# Minibinder edits against a bacterial DUF5655 domain-containing protein

The target was a DUF5655 domain-containing protein from bacteria.

Target sequence: MDINSFLNELLHELSQLDFIDRVDFHLEIITIKGRVFLKKELYFLEIYYNEQTGTTAFALIENRKRIWGIDYDNVKEWHEHPIENPEIHKAITNKSISEVLKELQKIYDSL

Starting binder sequence: QRRLYLQIYFNRDLGDGDTTSLTVPVRVEDDEDEEEEEVYEFYFPLNPEGLKKFIKFLTELREQ

In silico complex, binder last:
């Protein structure tokens, strides 16, 4: 997915959520790095995308620790760091931005 | 070489939590000279057409 399509889809999906406070992005030619600050102030979602490698990371951070994540890289492919045990890499199928953010909503509601 | 830094506030709760338009400050950073930073404010309606215009604007800034 080209970086502009990723950013467009990401911003569209984020705009639909009611628990987002602020989004900070750094955009380079082929990379997006972002932090999505939630209304529950202990938490933010960290986002990374690299158009060249397809590397993708979504990480929910609580007090400098990742408590949940969904990632793609060329070695492990799609995997999850589940909230019940964030240290493990659980193989999962391909996830869209929409699917990742739906899971974030579920987690957010139980925090 | 060029980096864009932007901050977007969604859901400005002035009563109902709906945001119909955004004004987004966009900082352009050059890795060789921070004194030549440029700051733009981009206004767009928060709908598919507005987002497309915003993405086009960001693309043009990155490619200058």
């Amino acid at each position: 997915m080209d970086i502009n399509s990723f950013l467009n889809e990401l911003l569209h999906e984020l705009s639909q959520l009611d628990f987002i406070d602020r989004v900070d992005f750094h955009l380079e030619i082929i990379t997006i790095k972002g932090r999505v600050f939630l209304k529950k102030e202990l938490y933010f979602l960290e986002i990374y995308y690299n158009e060249q490698t397809g590397t993708t990371a979504f990480a929910l951070i609580e007090n400098r620790k990742r408590i949940w994540g969904i990632d793609y890289d060329n070695v492990k492919e799609w995997h999850e760091h589940p909230i019940e045990n964030p240290e493990i890499h659980k193989a999962i199928t391909n996830k869209s931005i929409s699917e990742v953010l739906k899971e974030l909503q579920k987690i957010y509601d139980s925090l | 070489q060029r980096r864009l830094y932007l901050q977007i506030y969604f859901n400005r709760d002035l009563g109902d939590g709906d945001t119909t338009s955004l004004t987004v400050p966009v900082r352009v950073e050059d890795d060789e000279d921070e004194e030549e930073e440029e700051v733009y404010e981009f206004y767009f309606p928060l709908n598919p057409e507005g987002l497309k215009k915003f993405i086009k604007f960001l693309t043009e800034l990155r490619e200058q």

All structures and outcomes here were computed, not measured, and may not reflect real binding.

Mutant 1. The edit was L to I at position 46, a binder loop residue that lay against S15 of the target helix. This form was predicted to perform worse than the parent sequence, the starting binder. I46 still touched S15, so the contacts offered no clear explanation.

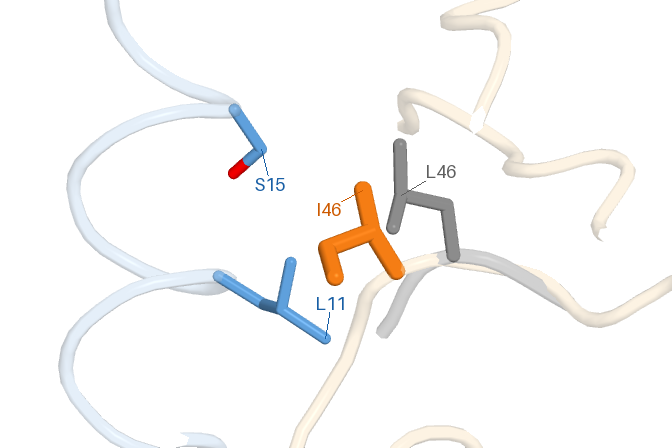
L to I at position 46 near target L11 and S15, with the old side chain gray, the new one orange and the target's residues blue. Dashes in these pictures mark polar contacts in a single prediction; the discussion ignores those that don't recur across predictions.

Mutant 2. The edits were I to V at position 8, T to V at 19, L to I at 46 and T to D at 59. On the binder's first strand, I8 had touched target L11 and paired backbones with V23. Loop residue T19 had no lasting contact, L46 met target S15, and helix residue T59 hydrogen-bonded to target N4. The complex showed improved predicted binding, and this became the parent sequence. V8 added packing against target V23 and F25, V19 reached S15, and I46 and D59 kept the old contacts. Broader nonpolar packing may have helped, though no edit could be credited alone.

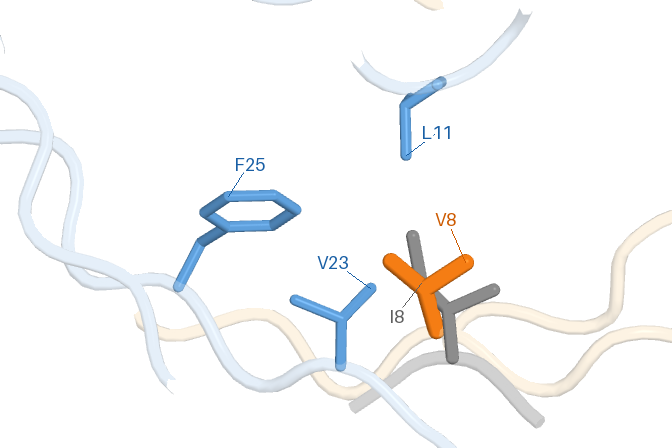
I to V at position 8, with target L11, V23 and F25.

Mutant 3. The edits were L to V at position 4, Y to Q at 9, V to M at 19 and L to Q at 58. L4 had paired with and packed against target L27, Y9 lay on target R22, V19 met S15, and L58 grazed L7 and L27. Compared with the parent sequence, the binder showed a large loss of predicted affinity. It could not be placed reliably, leaving the cause open.

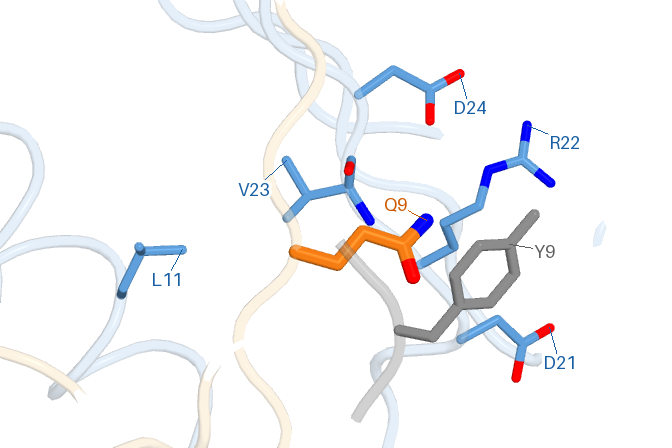
Y to Q at position 9, laid onto the parent's pose, with target L11 and D21 to D24.

Mutant 4. The edit was F to P at position 10, where the strand's aromatic ring had covered target L14, S15, I20 and V23. The variant was modelled as a severely compromised binder. P10 no longer reached L14, and binder V8, R12 and V19 each lost a contact. Proline probably filled this hydrophobic patch poorly and, lacking a backbone NH, may have distorted the strand.

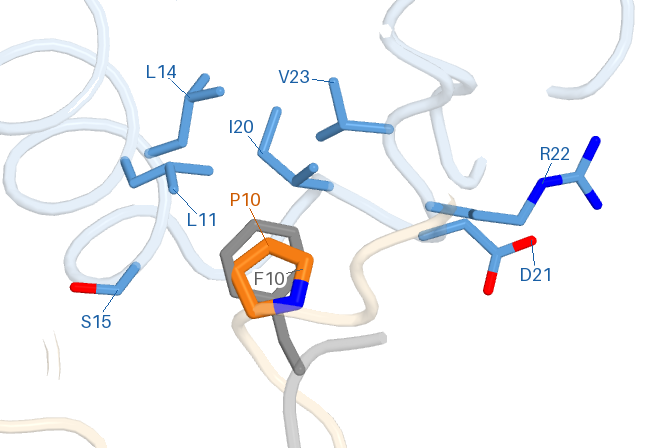
F to P at position 10, with target L11, L14, S15 and I20 to V23.

Mutant 5. The edit was I to V at position 55, a binder helix residue resting on target N4, L7 and N8. Predicted binding was diminished. V55 touched the same residues but, being a carbon shorter, perhaps fitted less snugly. Binder Y5 also lost its hold on target D24.

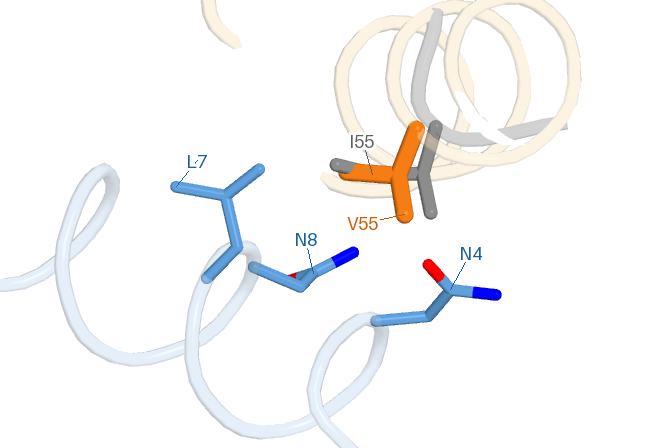
I to V at position 55, with target N4, L7 and N8.

Mutant 6. The edits were Q to Y at position 1, R to K at 3, L to P at 4 and Y to S at 9. The old residues had touched target I29, E28, L27 and R22, respectively. This form was predicted to perform far worse than the parent sequence, and no dependable complex emerged. Proline could have disrupted backbone pairing with L27, but its effect was not isolated.

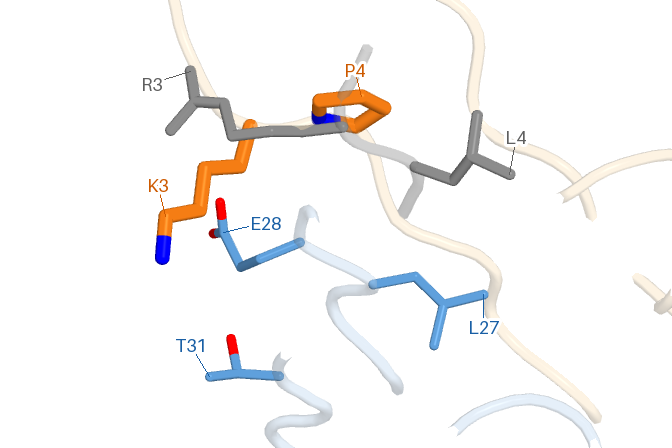
R to K at position 3 and L to P at 4, laid onto the parent's pose, with target L27, E28 and T31.

Mutant 7. The edits were V to A at position 8, Y to L at 9, V to Y at 19 and D to A at 59. V8 had packed against target L11, V23 and F25, Y9 against R22 and V19 against S15, while D59 hydrogen-bonded to N4. The complex showed impaired predicted binding. A8 retained only its backbone pairing, L9 stayed on R22, and both A59 and binder R62 lacked a bond to N4. Y19 gained target L17, D18 and a hydrogen bond to the I20 backbone, apparently too little to offset the losses.

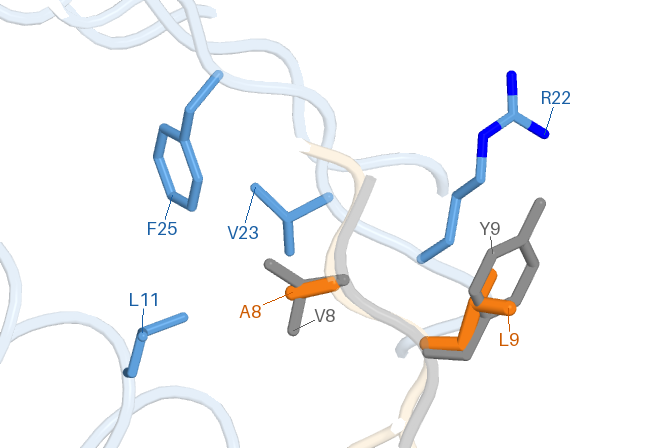
V to A at position 8 and Y to L at 9, with target L11, R22, V23 and F25.

Mutant 8. The edits, all in binder loops, were Q to N at position 1, V to S at 19, E to N at 29 and I to Y at 46. Q1 had touched target I29, V19 and I46 both met S15, and E29 brushed H26. Predicted affinity fell far below that of the parent sequence. With no trustworthy placement, the responsible edit could not be identified.

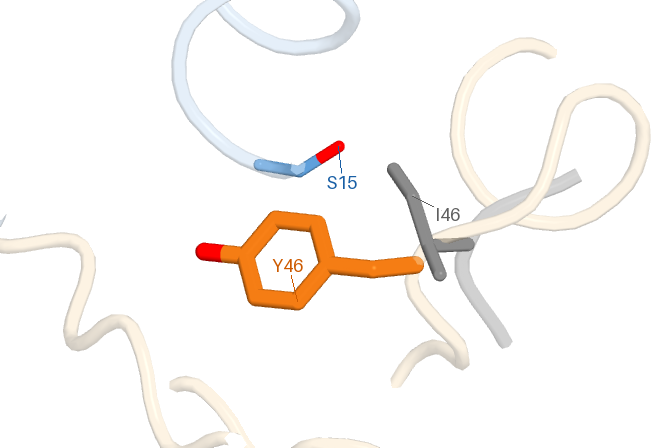
I to Y at position 46, with target S15.

Mutant 9. The edits were R to K at position 3, L to Y at 4, E to Y at 29 and R to L at 62. R3, L4 and E29 had lain by target E28, L27 and H26. From the binder helix, R62 had touched target I3 and L27 and hydrogen-bonded to N4 and the backbone of E28 and I29. The variant behaved as a much poorer binder in the prediction. K3 formed a salt bridge with E28, and Y4 and Y29 kept the old contacts, but L62 touched only L27. Losing arginine's hydrogen bonds was one possible cause among several.

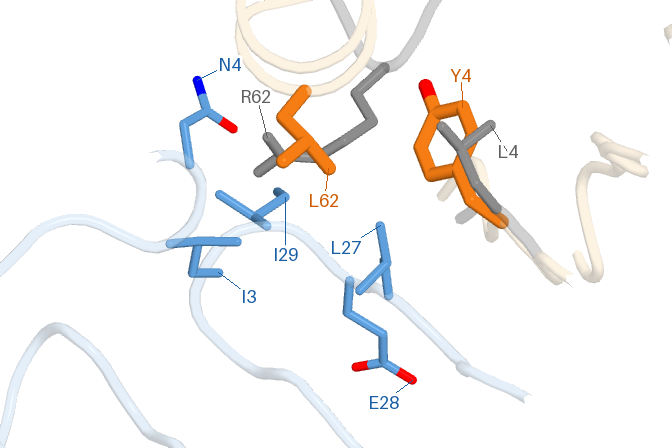
R to L at position 62 and L to Y at 4, with target I3, N4, L27, E28 and I29.

Mutant 10. The edit was V to Y at position 8, which had nestled among target L11, V23 and F25. Computed binding was sharply diminished, and the binder found no convincing position. Tyrosine was probably too bulky for a space that had held valine or isoleucine.

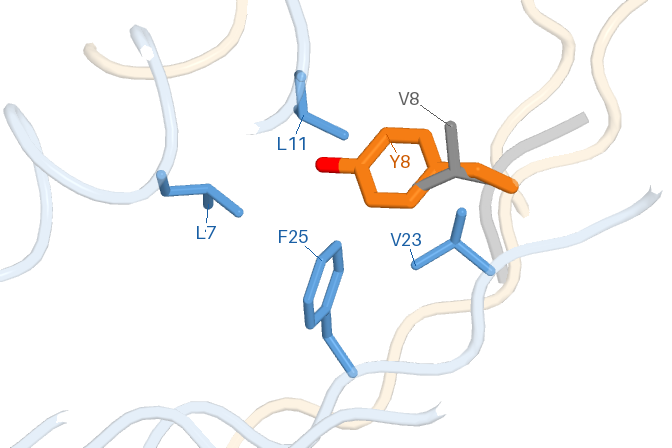
V to Y at position 8, with target L7, L11, V23 and F25.

Mutant 11. The edits were Y to A at position 5, Y to L at 9, F to W at 54 and R to E at 62. Y5 had touched target D24 and H26, Y9 lay on R22, F54 skimmed L11, and R62 bonded to N4, E28 and I29. This form was predicted to perform far worse than the parent sequence, with its placement uncertain. Glutamate cannot donate arginine's hydrogen bonds and might have repelled target E28, though the other edits could also have mattered.

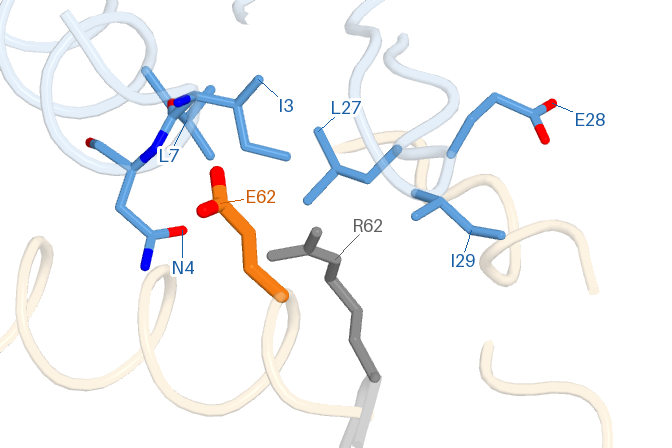
R to E at position 62, laid onto the parent's pose, with target I3, N4, L7, L27, E28 and I29.

Mutant 12. The edit was R to N at position 3, a loop residue lying against target E28. The complex showed improved predicted binding, and this became the parent sequence. N3 still touched E28, so a positive charge seemed unnecessary there. Binder F54 gained packing against target L11, while Y5 let go of target D24 and R62 of target N4. These shifts did not clearly explain the gain.

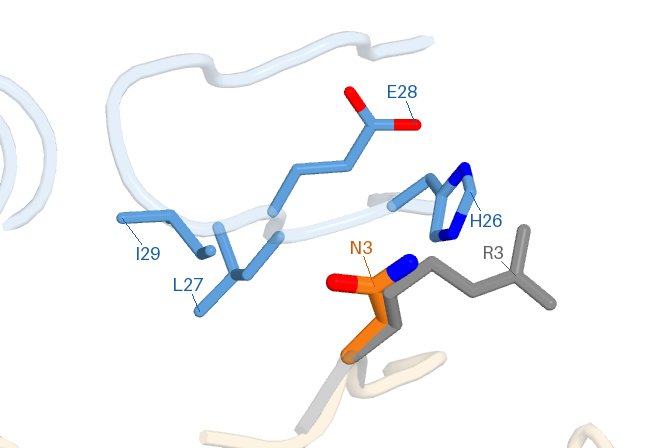
R to N at position 3, with target H26 to I29.

Mutant 13. The edit was Q to R at position 7, a strand residue in only faint contact with target R22, V23 and D24. Predicted affinity was essentially unchanged, and the parent sequence was kept. R7 formed a salt bridge with D24 but also pressed against positively charged R22, so attraction and repulsion may have cancelled.

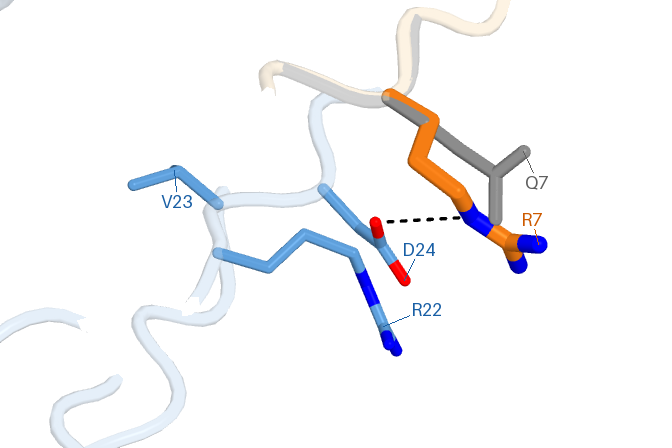
Q to R at position 7, with target R22, V23 and D24.

Mutant 14. The edit was Y to H at position 9, whose ring had rested on target R22. The variant was modelled as a compromised binder. H9 kept the contact, but its smaller, less electron-rich ring was probably a poorer partner for arginine.

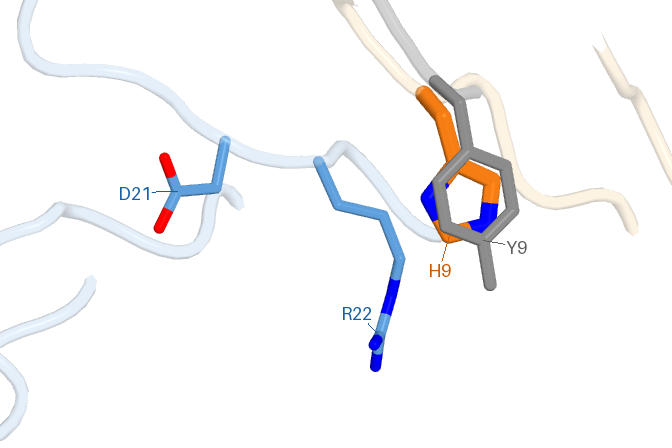
Y to H at position 9, with target D21 and R22.

Mutant 15. The edit was E to T at position 29, a loop residue that had come to hydrogen-bond with target H26. Predicted binding was about the same, and the parent sequence stayed. T29 made no persistent contact, but binder N3 bonded to H26 instead and R62 regained target N4, possibly compensating.

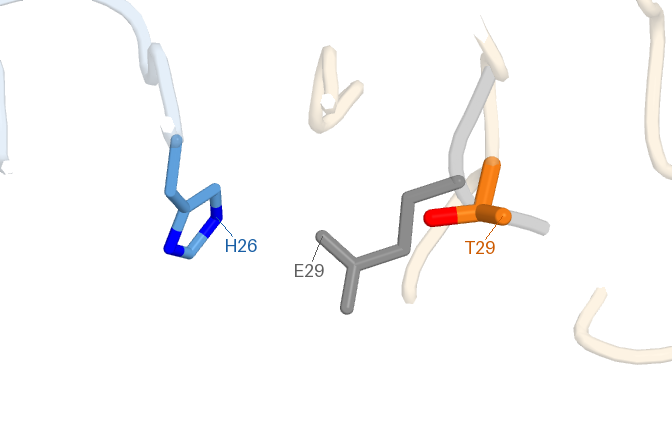
E to T at position 29, with target H26.

Mutant 16. The edit was F to Y at position 54, a helix residue packed against target L11. This form was predicted to perform far worse than the parent sequence. Y54 still met L11, and the contacts did not account for so large a drop. The added hydroxyl may have been unwelcome in nonpolar surroundings.

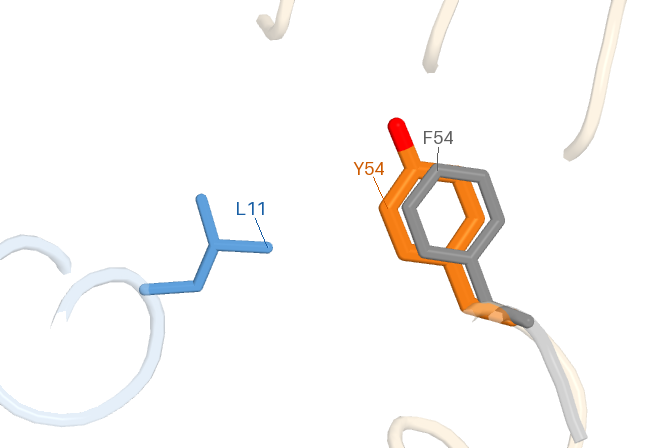
F to Y at position 54, with target L11.

Mutant 17. The edit was L to Y at position 4, which had paired backbones with target L27. The complex showed greatly impaired predicted binding. Y4 kept the pairing and added packing against L27, while binder E29 lost its bond to target H26. The cause was unclear, but this edit could have contributed to the result of mutant 9.

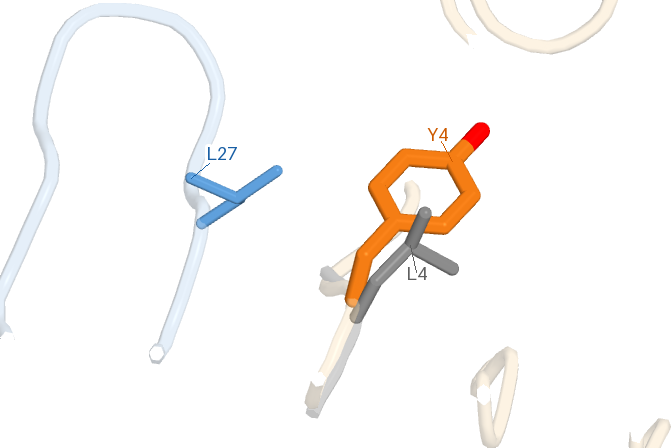
L to Y at position 4, with target L27.

The best design was mutant 12, predicted to bind far better than the starting binder, with a confidently modelled interface. It carried R to N at position 3, I to V at 8, T to V at 19, L to I at 46 and T to D at 59.

Final binder sequence: QRNLYLQVYFNRDLGDGDVTSLTVPVRVEDDEDEEEEEVYEFYFPINPEGLKKFIKFLDELREQ

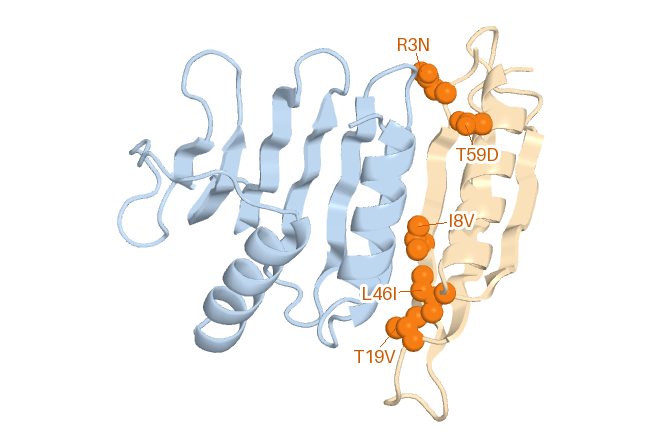
The final complex, with the target pale blue, the binder pale orange and side chains that differ from the start as orange spheres.

The predictions favored a binder strand pairing through positions 4, 6 and 8 with target L27, F25 and V23, with leucine at 4 and a compact branched side chain at 8. They favored phenylalanine at 10 over target L14, S15, I20 and V23, tyrosine at 9 against target R22, and asparagine over arginine at 3. On the binder helix, L51, F54 and I55 covered the target's helical face around L7 and L11. D59 bonded to target N4 and R62 to the backbone of target E28 and I29, although neither position was edited alone.

The predictions argued against tyrosine at binder positions 4, 8 or 54, proline at 10, histidine at 9 and valine at 55. Positions 7 and 29 tolerated polar replacements, but an added salt bridge at 7 brought no predicted gain.